The target is the endoribonuclease YbeY from Bacillota, an enzyme involved in ribosomal RNA maturation. Its binding site combines a helical surface with neighboring strands and loops, and the design is a 67-residue minibinder that meets it mainly through helices 1 and 3.

Target sequence: MATNNKVEISIEQKEVKIEPGIKLLMRRTCHAVLLGEEFKDKCEIGIRIVNDEIIQELNRVHRNIDEPTDVLSFPIGENGVYEKNPSTGAVILGDIVINAQRVVEQAEKYRHSVQREFAYLTAHSMLHLLGYDHVNGGLEEVRMREKEEAVLTQLGLAKGTNYYMED

Starting binder: DPELRRRLDALAEKYQRIQRRPGGRPSADPELRAEFDSLGRDLEAAGAAEPMIIFLRIARRLLARRQ

Modelled complex:
């Protein structure tokens, strides 16, 4: 029953050392979101870990906001229509760009592990790629937060939990 | 390079104008894609800063569909 999902993760910055296991955690996060949403098709997701400077330029072009941010989501389709990779038949969900500098800052500010913060932003962005939108606020925002926390709990990263790799 | 920066600014403005149109899809605009490809080649040749190169890789992924 393994969905043959393809999560391509690239590190495109040097300001923050990305600890071993972060890429695997992010892949597990993507899979957990897809499972929780009962998404049955295989899909492709790209994730890029960048810095303040790279994401600021992306934010300027994509959202017309010339400021760094913590994450950007680039869904492939608009109006709810996604394309498939003709070679594999996989649904191309899109790309996620995560600012490693902001991850470290937010983990410190909110007193979370770096691991939890990477997983949180990954889950949040995956929900956006799947069409969730918190712009209207209210119940949809609450539902997104509940889904994100459920995923983090499944990964052993619930609020107030120290993350440890078991031997 | 100020000239390459001006070209990128102009492309960003075109991208945003297409986004603002009802049903606008910058990733589906062949002229915009060709302009990003041309700028990408020039920026790479000039040794441009990584933010522009990374942005162009993302834009090209969105525009380059497997056939």
């Amino acid at each position: 029953m393994a969905t043959n999902n393809k999560v391509e993760i690239s590190i495109e910055q040097k300001e923050v050392k990305i600890e071993p296991g972060i890429k695997l955690l992010m892949r597990r996060t993507c899979h957990a979101v897809l499972l929780g949403e009962e998404f049955k098709d295989k899909c492709e997701i790209g994730i890029r870990i960048v810095n303040d400077e790279i994401i600021q330029e992306l934010n300027r072009v994509h959202r017309n906001i010339d400021e760094p941010t913590d994450v950007l989501s680039f869904p492939i389709g608009e109006n709810g229509v996604y394309e498939k990779n003709p070679s594999t038949g996989a649904v191309i969900l899109g790309d996620i760009v995560i600012n490693a500098q902001r991850v470290v800052e937010q983990a410190e500010k909110y007193r979370h592990s770096v691991q939890r913060e990477f997983a949180y932003l990954t889950a949040h962005s995956m929900l956006h790629l799947l069409g969730y939108d918190h712009v209207n606020g209210g119940l949809e925002e609450v539902r997104m937060r509940e889904k994100e926390e459920a995923v983090l709990t499944q990964l052993g990263l619930a609020k107030g939990t120290n993350y440890y790799m078991e031997d | 390079d100020p000239e390459l920066r001006r070209r990128l600014d102009a492309l960003a403005e075109k991208y945003q104008r297409i986004q603002r149109r009802p049903g606008g899809r910058p990733s589906a605009d062949p002229e915009l894609r060709a302009e990003f490809d041309s700028l990408g080649r020039d920026l790479e040749a000039a040794g441009a800063a990584e933010p522009m190169i990374i942005f162009l890789r993302i834009a090209r992924r969105l525009l380059a569909r497997r056939q």

All structures and binding outcomes here are predicted by computation, not measured. Each mutant is made from the best design so far and compared with it, and every mutation is in the binder.

## Mutant 1

What is the expected binding outcome of Gln19Phe/Gly24Asp/Glu44Ser/Arg57Ala?

Prediction: Probably much diminished binding, with no reliable pose. Gln19 in helix 1 originally hydrogen-bonds to the backbone of target His62, which a phenylalanine side chain cannot do. The other three residues make little or no contact, but no single mutation can be blamed.

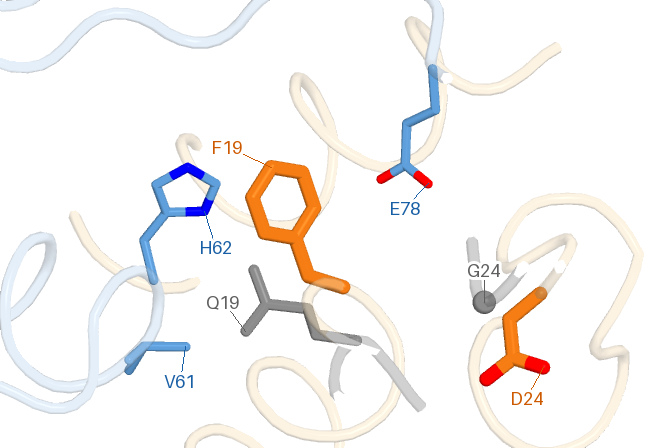
Gln19Phe and Gly24Asp on the earlier pose near target Val61, His62 and Glu78, with old side chains gray, new ones orange and target residues blue. Throughout, dashed lines are the polar contacts of just the one model drawn; the text counts only contacts that most of the models share.

## Mutant 2

Is Arg5Gln expected to hold the target more firmly than the best design so far does?

Prediction: Yes, more firmly, and it is kept. Arg5 in helix 1 pairs with target Glu57 but sits near the positive target Arg60. Neutral glutamine only grazes Arg60, and binder Leu63 gains contact with target Val61. Relieving the repulsion may outweigh losing the salt bridge.

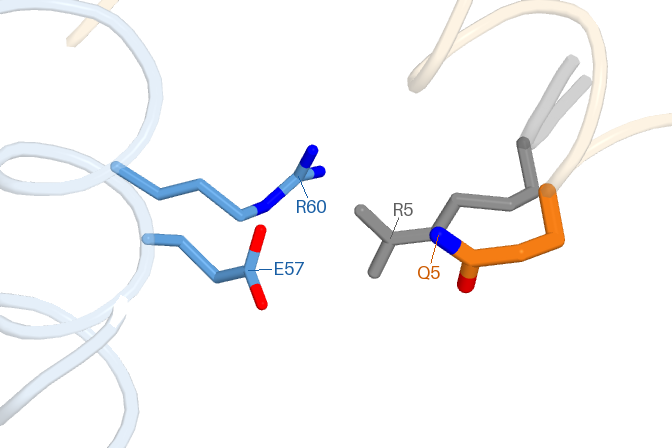
Arg5Gln beside target Glu57 and Arg60.

## Mutant 3

Good or bad for predicted binding: Leu62Ile?

Prediction: Good, so it carries forward. Both side chains rest against target Phe74 and Asp95 from helix 3, while binder Arg25 loses a salt bridge to target Glu78. Isoleucine's shape may fit better, though the contacts do not explain the gain.

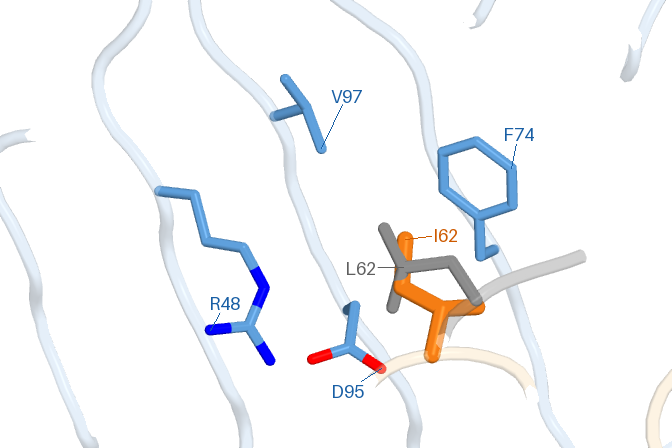
Leu62Ile near target Phe74, Asp95 and Val97.

## Mutant 4

What does Gln16Trp/Arg25Ala/Ile62Val/Arg66Glu do to modelled affinity?

Prediction: Reduces it sharply, leaving the placement uncertain. Before mutation, Gln16 hydrogen-bonds to the target backbone at Arg60 and Val61, Ile62 contacts target Phe74, and both arginines pair with target Glu83. Added bulk, a shortened side chain and lost positive charge could each contribute.

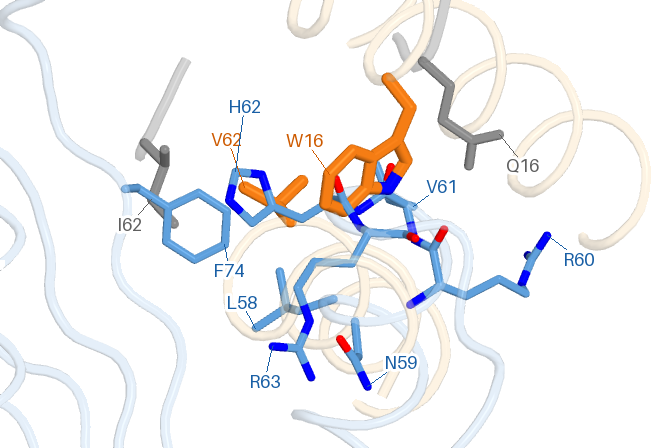
Gln16Trp and Ile62Val on the earlier pose near target Arg60, Val61 and Phe74.

## Mutant 5

Is Phe55Leu predicted to strengthen or weaken binding?

Prediction: Weaken it greatly, and no dependable complex emerges. Phe55 in helix 3 lies across target Glu57, Leu58 and Val61. Leucine is also hydrophobic, so that property alone appears insufficient here.

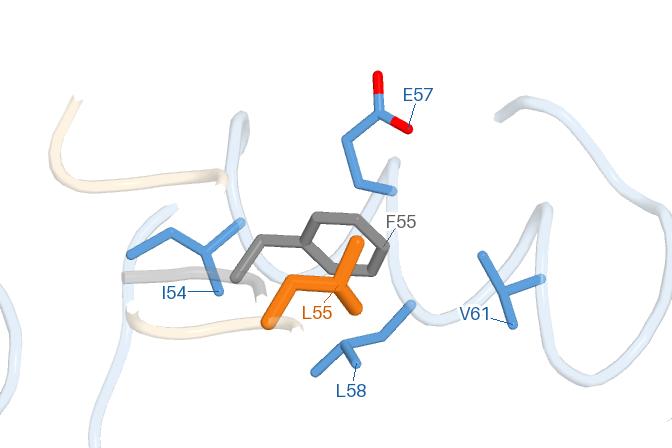
Phe55Leu beside target Ile54, Glu57, Leu58 and Val61.

## Mutant 6

What is the expected binding outcome of Tyr15Arg?

Prediction: Probably much diminished binding, without a credible pose. Tyr15 in helix 1 leans on target Val61 and His62 and hydrogen-bonds to the histidine. A flexible, charged arginine is likely a poor substitute for a flat ring with a hydroxyl.

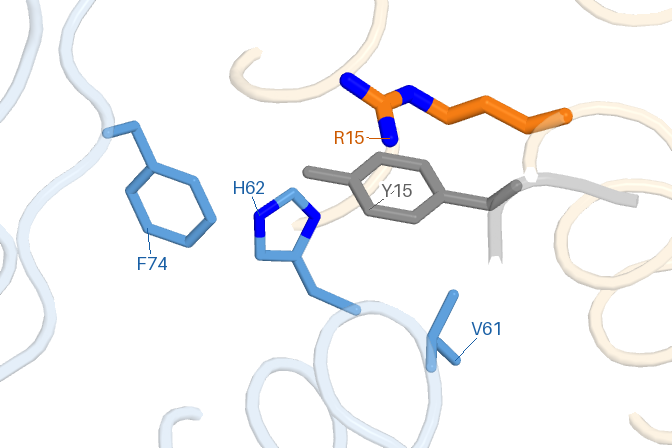
Tyr15Arg near target Val61, His62 and Phe74.

## Mutant 7

Is Tyr15Phe/Gln16Leu/Arg25Lys/Arg66Leu expected to grip the target more firmly?

Prediction: No, far less firmly, and its position is unresolved. The mutations remove the groups that hydrogen-bond to target His62 and the nearby backbone, and alter both partners of target Glu83. Those polar contacts may matter, but their effects cannot be separated.

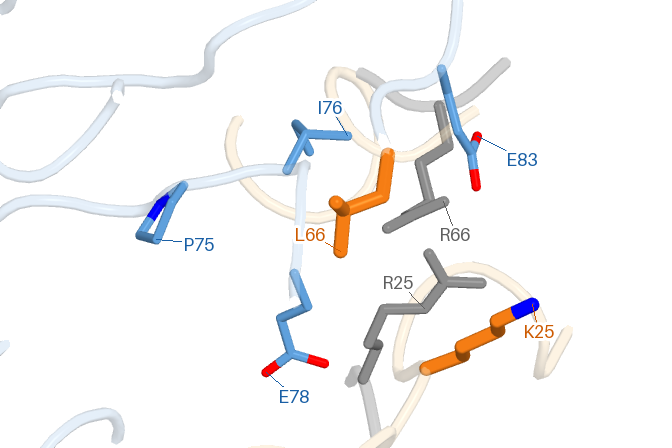
Arg66Leu and Arg25Lys on the earlier pose near target Ile76, Glu78 and Glu83.

## Mutant 8

Good or bad for predicted binding: Arg66Gln?

Prediction: Neither, so Arg66 stays. At the end of helix 3, a salt bridge to target Glu83 gives way to a faint contact with target Ile76. The bridge seems to add little, perhaps because water competes for it.

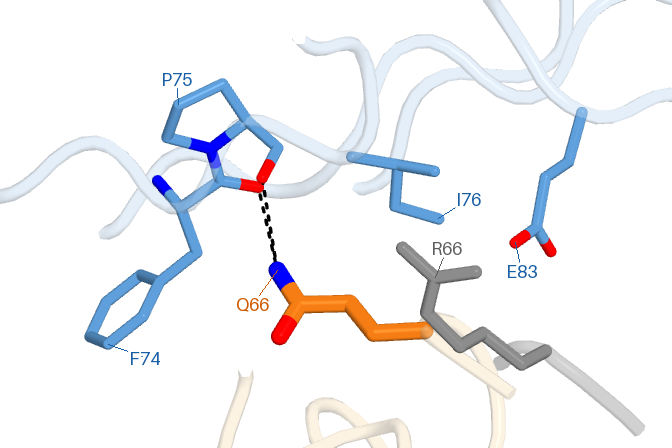
Arg66Gln near target Phe74, Ile76 and Glu83.

## Mutant 9

What does Gly23His/Phe36Ala/Phe55Ser do to modelled affinity?

Prediction: Reduces it greatly, and the binder shifts. Ser55 hydrogen-bonds to target His62 in place of the ring's packing on target Glu57, Leu58 and Val61, and positions 23 and 36 lose their slight contacts. Binder Tyr15 leaves Val61, while binder Gln16 moves from target Arg60 and Asn64 to His62. The new hydrogen bonds apparently cannot compensate.

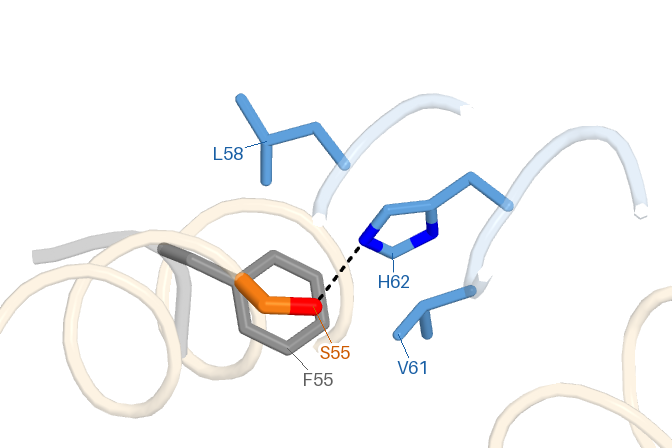
Phe55Ser near target Leu58, Val61 and His62, with the old binder laid onto the new pose.

## Mutant 10

Is Ile62Pro predicted to strengthen or weaken binding?

Prediction: Weaken it severely, with no trustworthy pose. Proline lacks a backbone amide hydrogen and probably distorts helix 3 where isoleucine meets target Phe74 and Asp95.

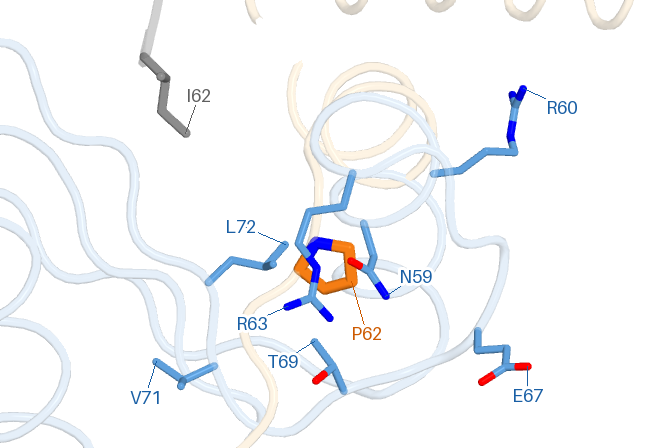
Ile62Pro on the earlier pose, with target Asn59, Arg60, Arg63 and Leu72 among the residues drawn.

## Mutant 11

What is the expected binding outcome of Pro2Ala/Phe55Val/Ala59Val?

Prediction: Probably improved binding, and all three are retained. Val55 keeps target Glu57 and trades target Leu58 and Val61 for target Ile54, while binder Ile58 loses target Glu12. Position 59 still just brushes Leu58, and position 2 makes no lasting contact. Since leucine alone fares badly at 55, valine's shape or its accompanying mutations may matter; the credit cannot be assigned.

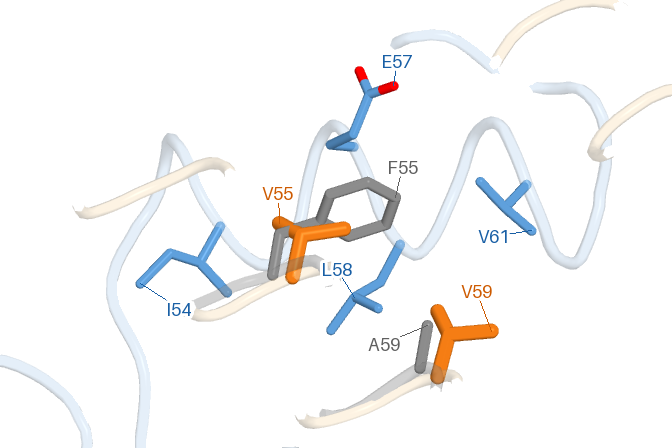
Phe55Val and Ala59Val beside target Ile54, Glu57, Leu58 and Val61.

## Mutant 12

Is Ile62Met expected to leave the target more firmly bound?

Prediction: No, less firmly. Methionine still reaches target Phe74 and Asp95, but binder Arg61 stops packing against target Arg48. With leucine also trailing isoleucine, this spot seems to prefer a hydrophobic side chain branched close to the backbone.

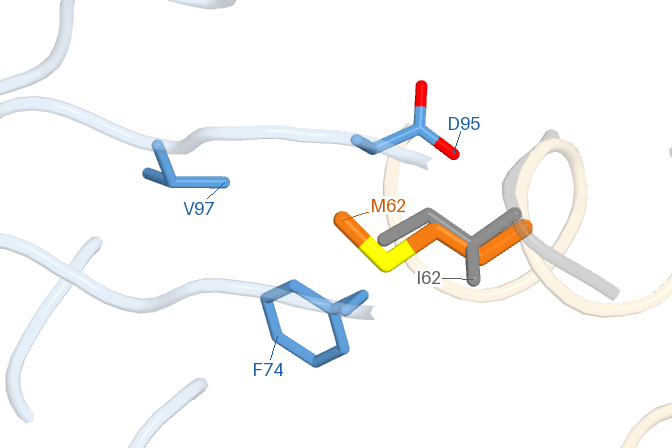
Ile62Met near target Phe74, Asp95 and Val97.

## Mutant 13

Good or bad for predicted binding: Ala12Thr?

Prediction: Very bad. Both residues touch target Val61 from helix 1, so the contacts leave the drop unexplained. Threonine may be too bulky or polar for this close approach.

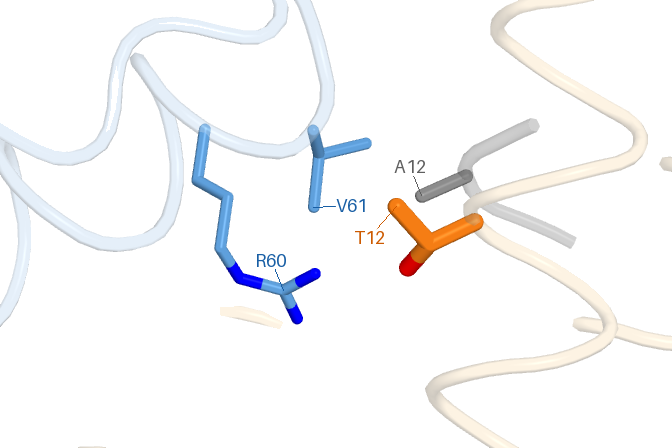
Ala12Thr beside target Arg60 and Val61.

## Mutant 14

What does Arg66Tyr do to modelled affinity?

Prediction: Leaves it about the same, and arginine remains. Tyrosine exchanges the salt bridge with target Glu83 for packing on target Ile92. Together with the glutamine result, this suggests a tolerant position.

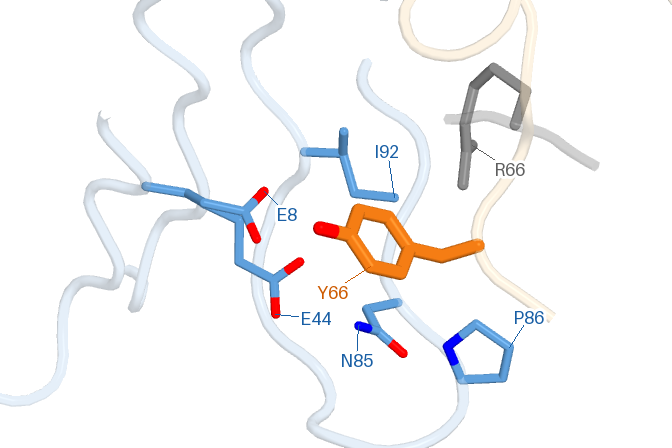
Arg66Tyr near target Glu44, Pro86 and Ile92, with the old binder laid onto the new pose.

## Mutant 15

Is Pro30Ala/Glu35Asp/Leu43Ala/Ala49Pro predicted to strengthen or weaken binding?

Prediction: Strengthen it, and the set is adopted. These positions, in helix 2 and the following loop, have no persistent target contact before or after. The benefit may come indirectly from the binder's own fold, and no individual mutation can claim it.

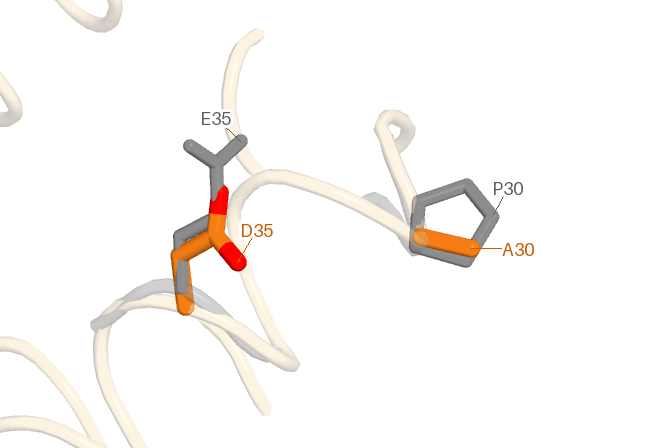
Pro30Ala and Glu35Asp, with no target residue close enough to draw.

## Mutant 16

What is the expected binding outcome of Ile54Val/Arg61Leu/Arg65Phe?

Prediction: Probably much diminished binding, with no convincing pose. In helix 3, binder Ile54 originally contacts the target's own Ile54, Arg61 lies against target Arg48, and Arg65 bridges to target Glu8 and Asp95. Removing both arginines eliminates like charges near Arg48, but losing the bridges and altering the packing may cost more.

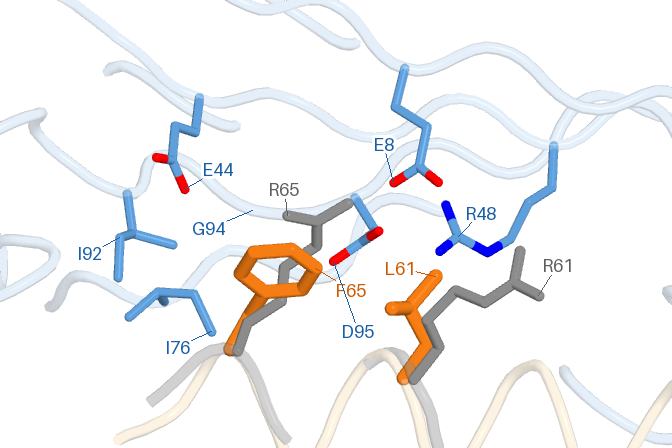
Arg65Phe and Arg61Leu on the earlier pose near target Glu8, Arg48, Ile92 and Asp95.

## What the target wants

The best design overall is mutant 15, predicted to bind far better than the start, with a confidently modelled interface. It carries Pro2Ala/Arg5Gln/Pro30Ala/Glu35Asp/Leu43Ala/Ala49Pro/Phe55Val/Ala59Val/Leu62Ile.

Final binder: DAELQRRLDALAEKYQRIQRRPGGRPSADAELRADFDSLGRDAEAAGAPEPMIIVLRIVRRILARRQ

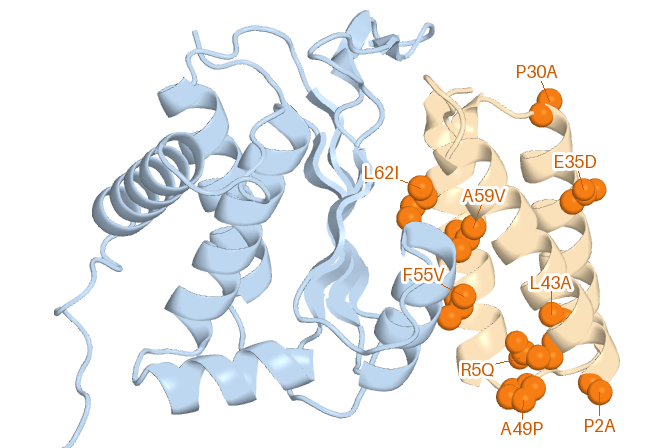
The final complex, with the target pale blue, the binder pale orange and side chains that differ from the start as orange spheres.

In binder helix 1, the predictions favor a small Ala12 against target Val61, an aromatic Tyr15 at target His62, and neutral glutamine at position 5 near target Arg60. Binder Gln16 and Gln19 supply hydrogen bonds to the target backbone, though neither is tested alone.

In helix 3, they favor isoleucine at 62 against target Phe74. Binder Ile54, Val55 and Ile58 cover target Ile54 and Leu58, and binder Arg65 pairs with target Glu8 and Asp95, although their individual contributions are not isolated. Binder position 66 accepts charged, polar or aromatic side chains.

The predictions argue against threonine at binder position 12, arginine at 15, leucine alone at 55, proline or methionine at 62, and replacing several polar contacts at once.